# Mutating an antibody against flagellar protein FliT

The target is the flagellar protein FliT from Halomonadaceae, and the sequence used may be just one domain of it. The site is a mostly helical surface that mixes charged, polar and hydrophobic side chains.

Target sequence: MAMTTARAVLEGYAQLRQQVAIMLELARAGEWDALIERQAGYLQLADRLRQLDREVELDIDGAQRKAELLEAILADDLAIREQLVARRDELGQLMDSSRRQRDLHRSYGKQASSVVSGSDDFGQGIS

Starting antibody Fv: VH: QITLKESGPTLVKPTQTLTLTCTVSGFSLTSDDVHWIRQPPGKALEWLGVIFSDGSKRYNAAFMSRLTITKDNSKNQVVLTMNNMDPVDTATYYCARGEKYSFYLDYWGQGTLVTVSS VL: DIQMTQSPSSLSASVGDRVTITCKASQDVGGIIAWYQQKPGKAPKLLIYDATTRYTGVPDRFSGSGYGTDFTFTISSLQPEDIATYFCQQGLNDVYTFGQGTKLEIK

Folding the sequences together gives this model.
């Protein structure tokens, strides 16, 4: 007999859990290009899983397992968002410092402020 | 406290059938799954199969033709039957619990060494 | 059948070293990976499940990562009690496969 739909749904959530954990590692390491690259696969898996999950009614044990996986996914998603906020704050401070440097430089010369476009917003949390 | 214990013969002759019993305590066979795994001396772990809480089964394709796993929920026993034993089947045999809907083995028996020789 | 290949097959390290063991699956197993520790004469003990999640009571020096086909197990600071053989296991579609194991020794 093929794997039951309930086990397949929970297998999918475990896959999603692993993907978001890797994305968090990338965020903590500042590997933003790699993080963006993985986000597409994460969203695609999330969309497939959402469709499959609509067709399944989990028993109490399955619902508990799903809740455990979702809780871990949401925790990592929050931690990723915290990394993104910290990066934007860092970039904002660099922009402010560059502004102050430009104002001082106006007294003695000219300096063009260079602002790197900030973080990409990626992925909504799964719920 | 969750425990699993393997019991059965420690010596089997080639071509004979091995029967091992896993006796479990601390969980219900209607709630969780029981797997069988073996390990030849000094070698890797080899998954044999599972009997799920609902009584359905999956076997490693390499052993499918000679392997049967059954259980008696009221006796807390899971039985492994393996036909046509050969000296290469000499190994320590383990039973292990898998939580329902999980993909890992969190409680293991101590294992029993089964030697196949003439 | 999905094959799991571990590297290295054995290694020696000093107490305090960072140790890394890898597993490669013959096909995408979607993060359905567990890691086990086995000491001589003993049954395996579960350390990591779902590729990255530590089992209850497992010290935080043990960690896992990876996706798809490539998985990594790390001991951040090796302790004397970590001498063991380590196994990865995939569980996709209710069929389990173990890696061949990595024997870890202290120099």
């Amino acid at each position: 007999m093929a794997m039951t739909t309930a086990r397949a749904v929970l297998e999918g959530y475990a896959q999603l859990r692993q993907q978001v954990a890797i994305m968090l590692e990338l965020a903590r390491a500042g590997e933003w290009d790699a993080l963006i690259e993985r986000q597409a696969g994460y969203l695609q898996l999330a969309d497939r899983l959402r469709q499959l999950d609509r067709e399944v009614e989990l028993d109490i044990d399955g619902a508990q397992r799903k809740a455990e996986l979702l809780e871990a996914i949401l925790a990592d998603d929050l931690a990723i968002r915290e990394q993104l906020v910290a990066r934007r704050d860092e970039l904002g401070q660099l922009m402010d410092s560059s502004r102050r440097q430009r104002d001082l430089h106006r007294s003695y010369g000219k300096q063009a402020s260079s602002v790197v476009s900030g973080s990409d917003d990626f992925g909504q949390g799964i719920s | 406290q969750i425990t699993l214990k393997e019991s059965g013969p420690t010596l089997v002759k080639p071509t004979q059938t091995l029967t091992l019993t896993c006796t479990v305590s601390g969980f219900s066979l209607t709630s969780d799954d029981v797997h069988w795994i073996r390990q030849p001396p000094g070698k890797a772990l080899e998954w044999l199969g599972v009997i799920f809480s609902d009584g359905s089964k999956r076997y490693n394709a390499a052993f499918m033709s000679r392997l049967t796993i059954t259980k008696d929920n009221s006796k807390n026993q899971v039985v492994l039957t393996m036909n046509n034993m050969d000296p290469v089947d000499t190994a320590t045999y383990y039973c292990a619990r898998g939580e329902k809907y999980s993909f890992y083995l969190d409680y293991w028996g101590q294992g029993t060494l089964v030697t196949v020789s003439s | 059948d999905i094959q799991m290949t571990q590297s290295p097959s054995s290694l020696s390290a000093s107490v305090g070293d960072r140790v890394t063991i890898t597993c490669k699956a013959s096909q995408d197993v979607g993060g359905i990976i567990a890691w086990y520790q086995q000491k001589p004469g003993k049954a395996p003990k579960l350390l990591i499940y779902d590729a990255t999640t530590r089992y209850t009571g497992v010290p935080d020096r043990f960690s896992g990562s990876g996706y798809g086909t490539d998985f990594t197990f790390t001991i951040s600071s090796l302790q004397p009690e970590d001498i063991a053989t380590y196994f990865c296991q995939q569980g996709l579609n209710d069929v389990y496969t173990f890696g061949q194991g990595t024997k870890l020794e202290i120099k």

Residues are numbered sequentially along each chain, not by an antibody scheme. However believable they look, all structures and binding effects here are computed rather than measured.

At the start, heavy-chain CDR-H3 lies against target Arg7, Leu10, Glu11 and the stretch around Asp59 and Asp61. Light-chain contacts extend to target Gln15, Gln18 and Ile22, with salt bridges to Arg7 and Arg65. Each variant is made from, and compared with, the best design so far, called the working design.

## Light-chain Ala51Leu

What does a larger hydrophobic side chain do in CDR-L2?

Prediction: Computed binding goes up with Ala51Leu. Alanine only grazes target Gln18, whereas leucine packs against it, probably filling spare room. Light-chain Gly66 loses its backbone hydrogen bond to Gln18, but heavy-chain Tyr101 gains one to target Arg65. Leu51 enters the working design.

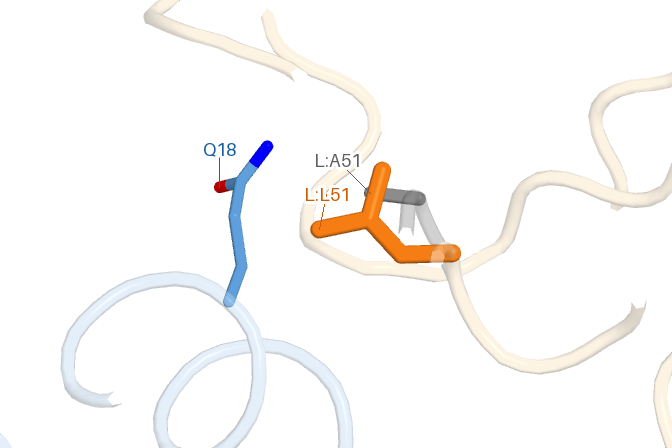
Light-chain Ala51Leu beside target Gln18, with the old side chain gray, the new one orange and the target blue. Throughout, dashed lines are the polar contacts of just the one model drawn; the discussion ignores those that don't recur across predictions.

## Heavy-chain Ser102Lys

How does a long, positive side chain fare at this CDR-H3 position?

Prediction: The Ser102Lys variant is predicted to bind far worse. Serine hardly reaches target Arg65, but lysine presses against it, and light-chain Thr52 loses its hydrogen bond to target Arg17. Crowding of positive charges is a likely cause. Serine stays.

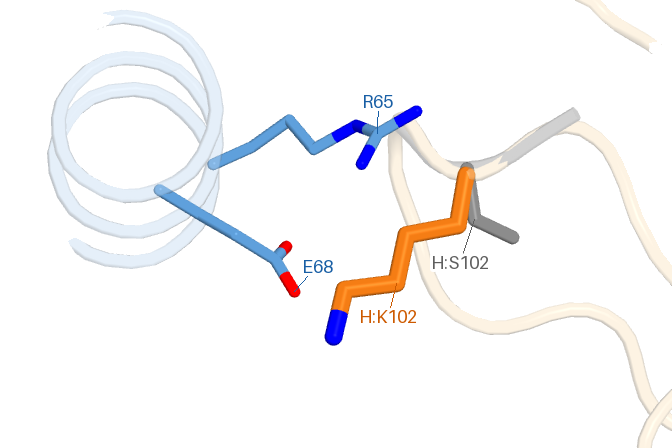
Heavy-chain Ser102Lys with target Arg65 and Glu68.

## Heavy-chain Gly98Glu / light-chain Tyr96Phe

What follows from adding an acid to CDR-H3 and removing a hydroxyl from CDR-L3?

Prediction: Gly98Glu/Tyr96Phe raises computed binding. Neither original residue has a lasting target contact. Now heavy-chain Glu98 forms a salt bridge with target Arg7, which light-chain Phe96 just brushes. Heavy-chain Asp33 also pairs with that arginine, and heavy-chain Phe103 packs against it. Enclosing Arg7 plausibly explains the gain, though neither mutation is tested alone. Both carry forward.

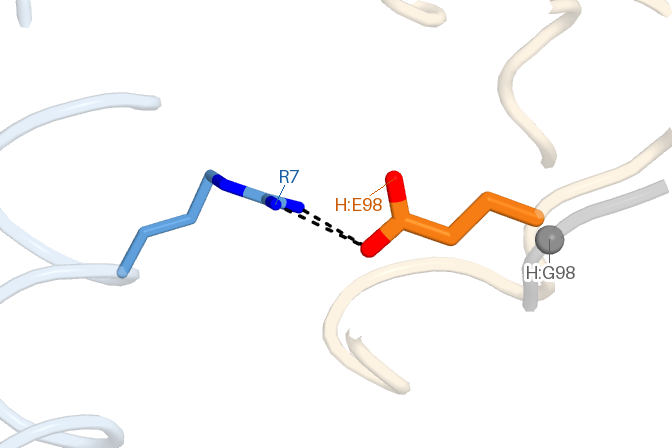
Heavy-chain Gly98Glu with target Arg7.

## Heavy-chain Lys100Ser/Ser102Lys

What if lysine and serine trade places within CDR-H3?

Prediction: Computed binding goes down with Lys100Ser/Ser102Lys. Heavy-chain Lys100 lies against target Met3 and Asp61 and forms a salt bridge with Asp59; serine retains only a faint touch on Met3. The new Lys102 pairs with target Glu68 but sits close to positive Arg65. Lost packing and repulsion may both contribute, and the swap is dropped.

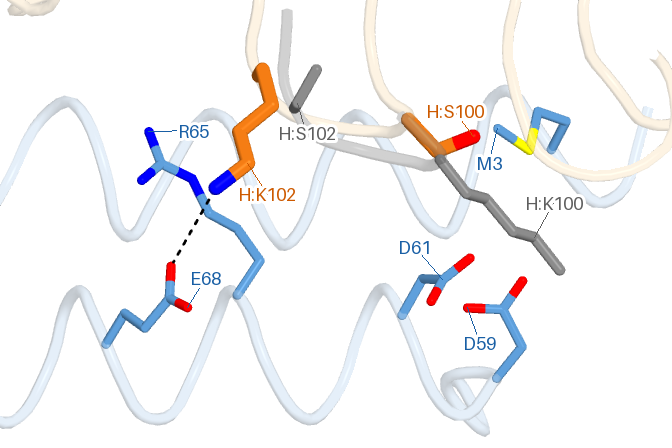
Heavy-chain Lys100Ser/Ser102Lys with target Met3, Asp59, Asp61, Arg65 and Glu68.

## Light-chain Gly30Ser/Gly31Thr

How does CDR-L1 respond when adjacent glycines acquire small polar side chains?

Prediction: Gly30Ser/Gly31Thr is expected to bind worse. Ser30 packs against target Ala14 and Gln15 in place of glycine's backbone hydrogen bond with Gln15. Thr31 rests on target Arg17 and Gln18, where glycine made little contact. Elsewhere, heavy-chain Tyr101 lets go of target Asp59, so the added packing may come at the expense of the wider fit. Neither mutation is kept.

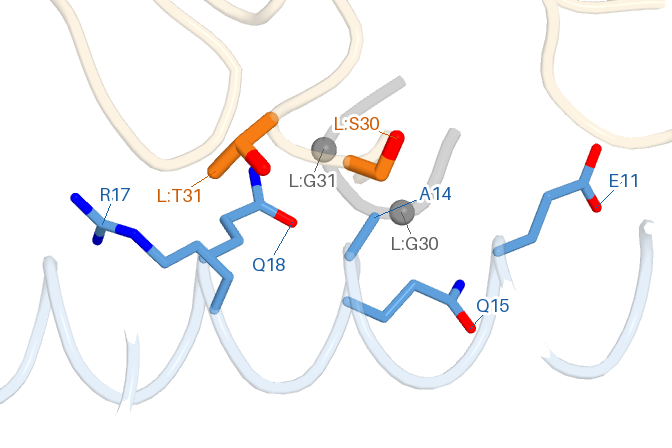
Light-chain Gly30Ser/Gly31Thr with target Ala14, Gln15, Arg17 and Gln18.

## Heavy-chain Tyr101Asp / light-chain Asp50Gly

What happens when a CDR-H3 aromatic becomes an acid and a CDR-L2 acid becomes glycine?

Prediction: Computed binding falls sharply with Tyr101Asp/Asp50Gly. In the working design, heavy-chain Tyr101 spans target Met3, Ala6, Arg7 and Leu10 on one side and Asp59, Asp61, Gly62 and Arg65 on the other. Light-chain Asp50 forms a salt bridge with Arg65. The variant cannot be placed reliably on the target, so its contacts are unknown. Either loss could be responsible, and both original residues stay.

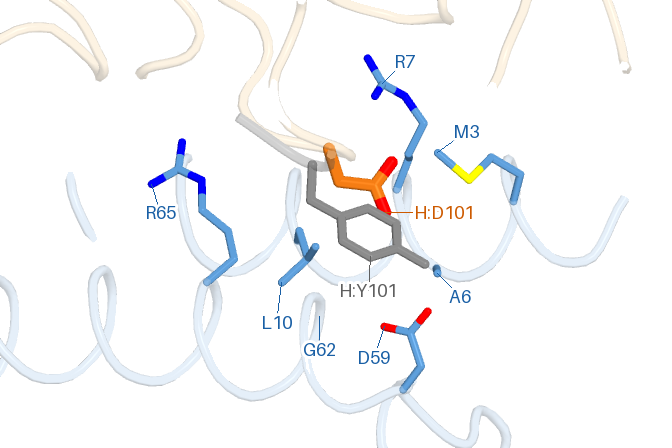
Heavy-chain Tyr101Asp, overlaid on the working design's pose, with target Met3, Ala6, Arg7, Leu10, Asp59, Gly62 and Arg65.

## Heavy-chain Lys100Ser / light-chain Gly30Pro

What comes of a shorter side chain in CDR-H3 together with a rigid proline in CDR-L1?

Prediction: Lys100Ser/Gly30Pro lowers computed binding. Heavy-chain Ser100 again gives up lysine's packing and salt bridge. Light-chain Pro30 meets target Ala14 and Gln15, but the backbone hydrogen bond with Gln15 is gone. As in the earlier Ser100 variant, light-chain hydrogen bonds to target Arg17 and Glu68 disappear, hinting at a shared cause without isolating it. The working design is unchanged.

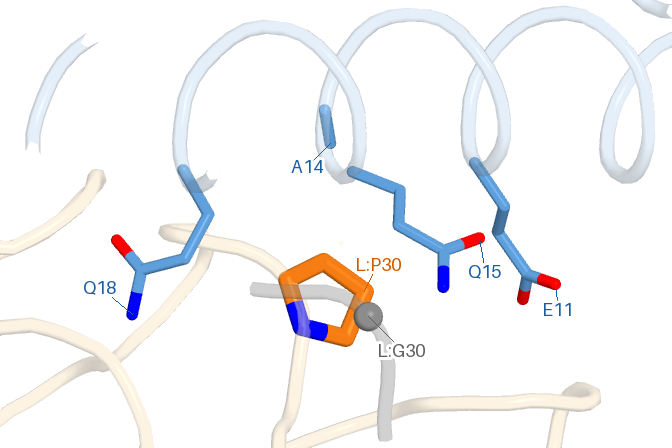
Light-chain Gly30Pro with target Glu11, Ala14, Gln15 and Gln18.

## Heavy-chain Lys100Ile / light-chain Leu92Tyr

How do a branched hydrophobic residue in CDR-H3 and an aromatic in CDR-L3 fare together?

Prediction: Computed binding stays about level with Lys100Ile/Leu92Tyr. Heavy-chain Ile100 loses the salt bridge to target Asp59 but preserves packing against Met3 and Asp61. Light-chain Tyr92 lies on target Glu11, as leucine does. Bulk may therefore matter more than charge at position 100, unless tyrosine offsets a loss. The pair is not adopted.

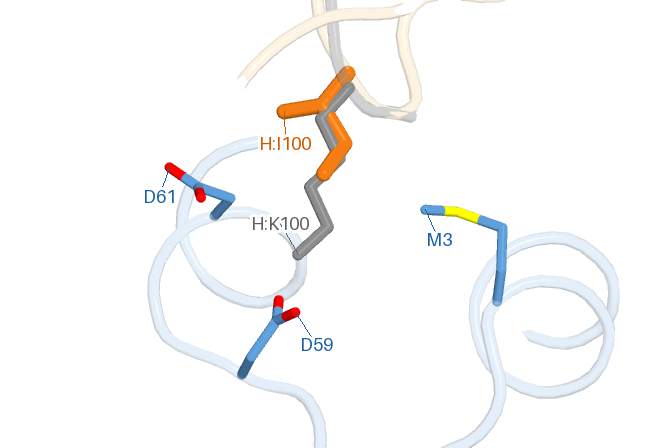
Heavy-chain Lys100Ile with target Met3, Asp59 and Asp61.

## Light-chain Gly30Asn

What does an amide side chain do at this CDR-L1 position?

Prediction: With Gly30Asn, the antibody is predicted to bind better. Unlike serine and proline in the earlier variants, asparagine preserves the backbone hydrogen bond with target Gln15. It also packs against Gln15 and hydrogen-bonds to the backbone of target Glu11. The benefit probably comes from adding contacts while keeping the backbone pairing. Asn30 joins the working design.

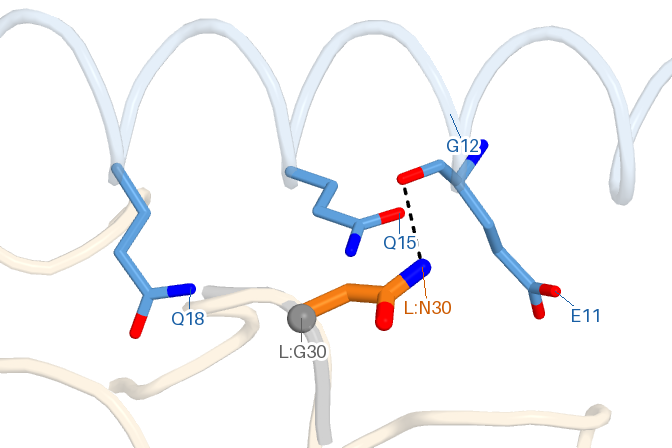
Light-chain Gly30Asn with target Glu11, Gly12, Gln15 and Gln18.

## Light-chain Asn30Leu/Gly31Asn

What if leucine takes that position and asparagine moves one step along CDR-L1?

Prediction: Asn30Leu/Gly31Asn sends computed binding far down. The antibody adopts a different pose, with Leu30 against target Arg48, Leu49 and Leu52, and Asn31 skimming target Gln15 and Leu45. Position 30's hydrogen bonds to Glu11 and Gln15 vanish. This suggests that the loop helps set the pose, though the mutations' effects cannot be separated. Both are discarded.

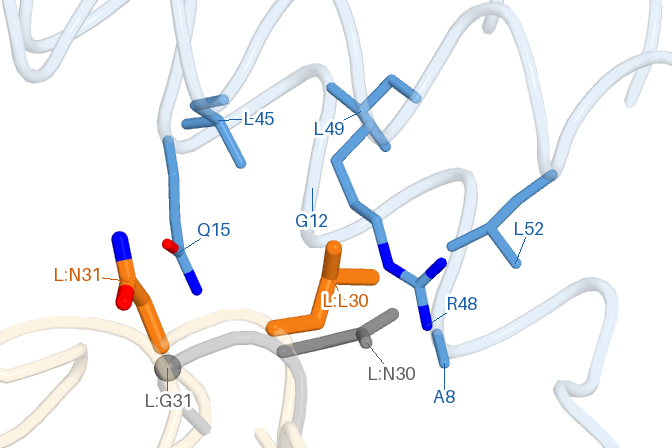
Light-chain Asn30Leu/Gly31Asn, with the working design overlaid on the variant's pose, near target Gln15, Leu45, Arg48, Leu49 and Leu52.

## Heavy-chain Phe103Lys / light-chain Gly31His

What results from exchanging a CDR-H3 ring for a positive charge while adding histidine to CDR-L1?

Prediction: Worse binding is predicted for Phe103Lys/Gly31His. Heavy-chain Phe103 covers target Arg7, Leu10 and Glu11, whereas lysine offers only a salt bridge to Glu11. Heavy-chain Glu98 also loses its bridge to Arg7. Light-chain His31 gains packing and a backbone hydrogen bond with target Gln18, but the disruption around Arg7 may outweigh these. The variant is set aside.

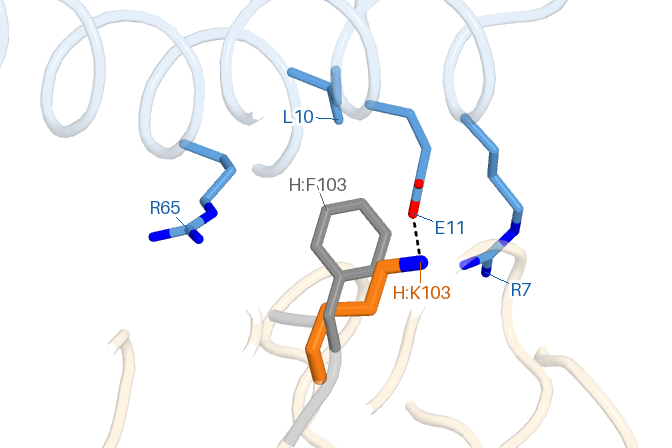
Heavy-chain Phe103Lys with target Arg7, Leu10, Glu11 and Arg65.

## Heavy-chain Phe52Trp / light-chain Val29Asp

What is the effect of a larger aromatic in CDR-H2 combined with an acid in CDR-L1?

Prediction: Computed binding rises with Phe52Trp/Val29Asp. Heavy-chain Trp52 keeps phenylalanine's contact with target Arg7 and also reaches Met3. Light-chain Asp29 lightly touches target Gln15, while valine had no steady contact. Nearby, light-chain Asn30 rearranges its hydrogen bonds, releasing target Glu11 and gaining Gln19. The broader ring, the adjusted loop or both could account for the gain, and both mutations are kept.

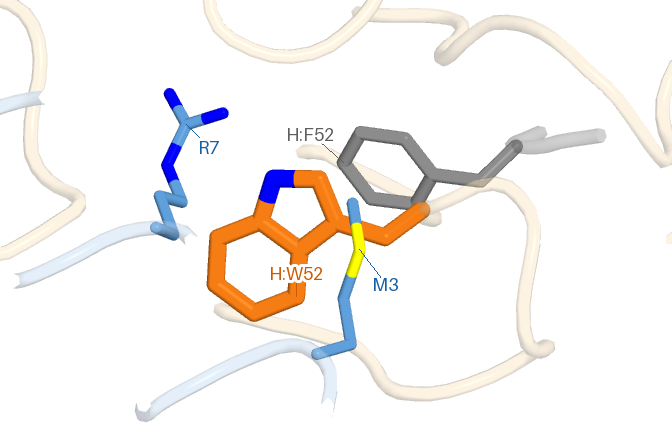
Heavy-chain Phe52Trp with target Met3 and Arg7.

## Light-chain Ile32Leu/Leu51Phe

What happens when hydrophobic side chains change shape in CDR-L1 and CDR-L2?

Prediction: The Ile32Leu/Leu51Phe variant is modelled as binding worse. Ile32 rests on target Ala14, Gln15 and Gln18, while leucine shifts to Glu11 and Ala14. Phe51 still touches Gln18 and reaches target Arg17 and Ala21, but loses leucine's contact with Ile22 and its backbone hydrogen bond to Gln18. The fit around Gln18 appears sensitive to shape. Ile32 and Leu51 remain.

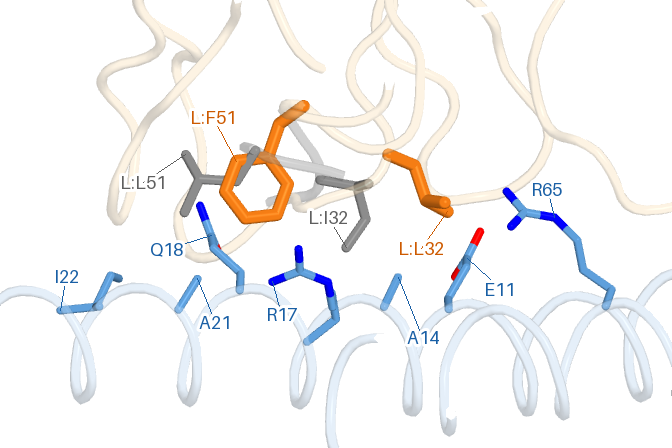
Light-chain Ile32Leu/Leu51Phe with target Glu11, Ala14, Arg17, Gln18, Ala21 and Ile22.

## Heavy-chain Glu98Ser / light-chain Leu51Val

How do smaller side chains fare at these CDR-H3 and CDR-L2 positions?

Prediction: Computed binding drops steeply with Glu98Ser/Leu51Val. Target Arg7 loses its salt bridges to both heavy-chain Glu98 and Asp33. Light-chain Val51 still packs against target Gln18, but lacks the backbone hydrogen bond and no longer reaches Ile22. Both patches probably suffer, in unknown proportion, and neither mutation is retained.

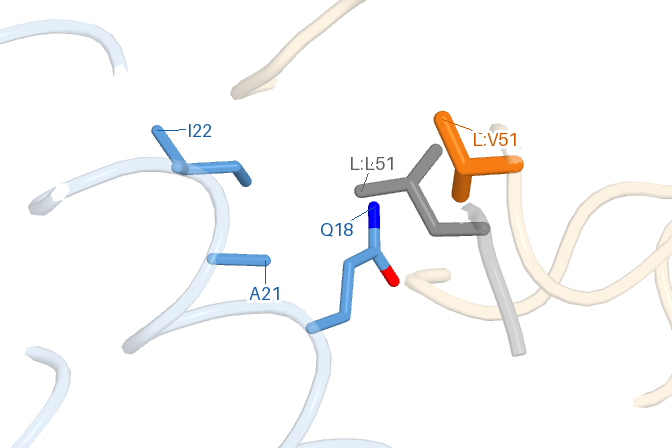
Light-chain Leu51Val with target Gln18, Ala21 and Ile22.

## The resulting design

The best design overall combines heavy-chain Phe52Trp/Gly98Glu with light-chain Val29Asp/Gly30Asn/Ala51Leu/Tyr96Phe. It is predicted to bind far better than the starting antibody, and its interface is modelled with confidence.

Final sequence: VH: QITLKESGPTLVKPTQTLTLTCTVSGFSLTSDDVHWIRQPPGKALEWLGVIWSDGSKRYNAAFMSRLTITKDNSKNQVVLTMNNMDPVDTATYYCAREEKYSFYLDYWGQGTLVTVSS VL: DIQMTQSPSSLSASVGDRVTITCKASQDDNGIIAWYQQKPGKAPKLLIYDLTTRYTGVPDRFSGSGYGTDFTFTISSLQPEDIATYFCQQGLNDVFTFGQGTKLEIK

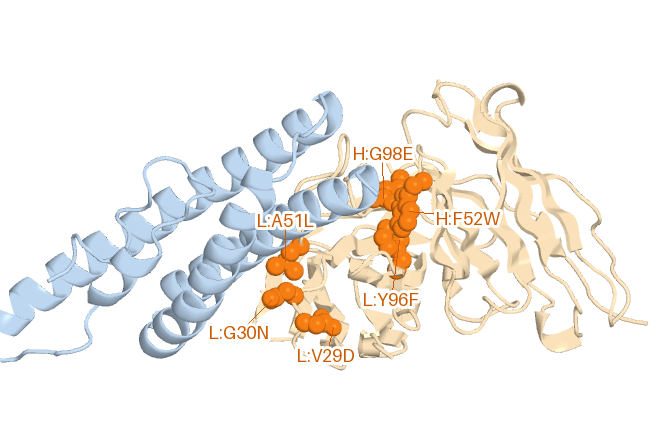
The whole final complex, with the target pale blue, the antibody pale orange and side chains that differ from the start as orange spheres.

## What FliT wants from a binder

Around target Arg7, the predictions favor acids and aromatic rings. Heavy-chain Asp33 and Glu98 and light-chain Asp94 supply salt bridges, while heavy-chain Trp52, Tyr101 and Phe103 supply packing. Near target Arg65, they favor keeping small heavy-chain Ser102 and acidic light-chain Asp50. Heavy-chain position 100 seems to need enough bulk to reach target Met3 and Asp61, though perhaps not a charge.

Along target Gln15, Gln18 and Ile22, the predictions favor light-chain residues that combine hydrogen bonding with a close aliphatic fit: Asn30, Ile32 and Leu51. Of the retained mutations, only Gly30Asn and Ala51Leu raise computed binding in single-mutation variants; the rest are supported as pairs.

The clearest thing to avoid is lysine at heavy-chain position 102, beside target Arg65. Paired mutations also argue, less directly, against removing the CDR-H3 aromatics or heavy-chain Glu98, resizing light-chain Leu51, or replacing light-chain Gly31. In these predictions, a new salt bridge or packing contact is no guarantee of a gain when it displaces existing ones.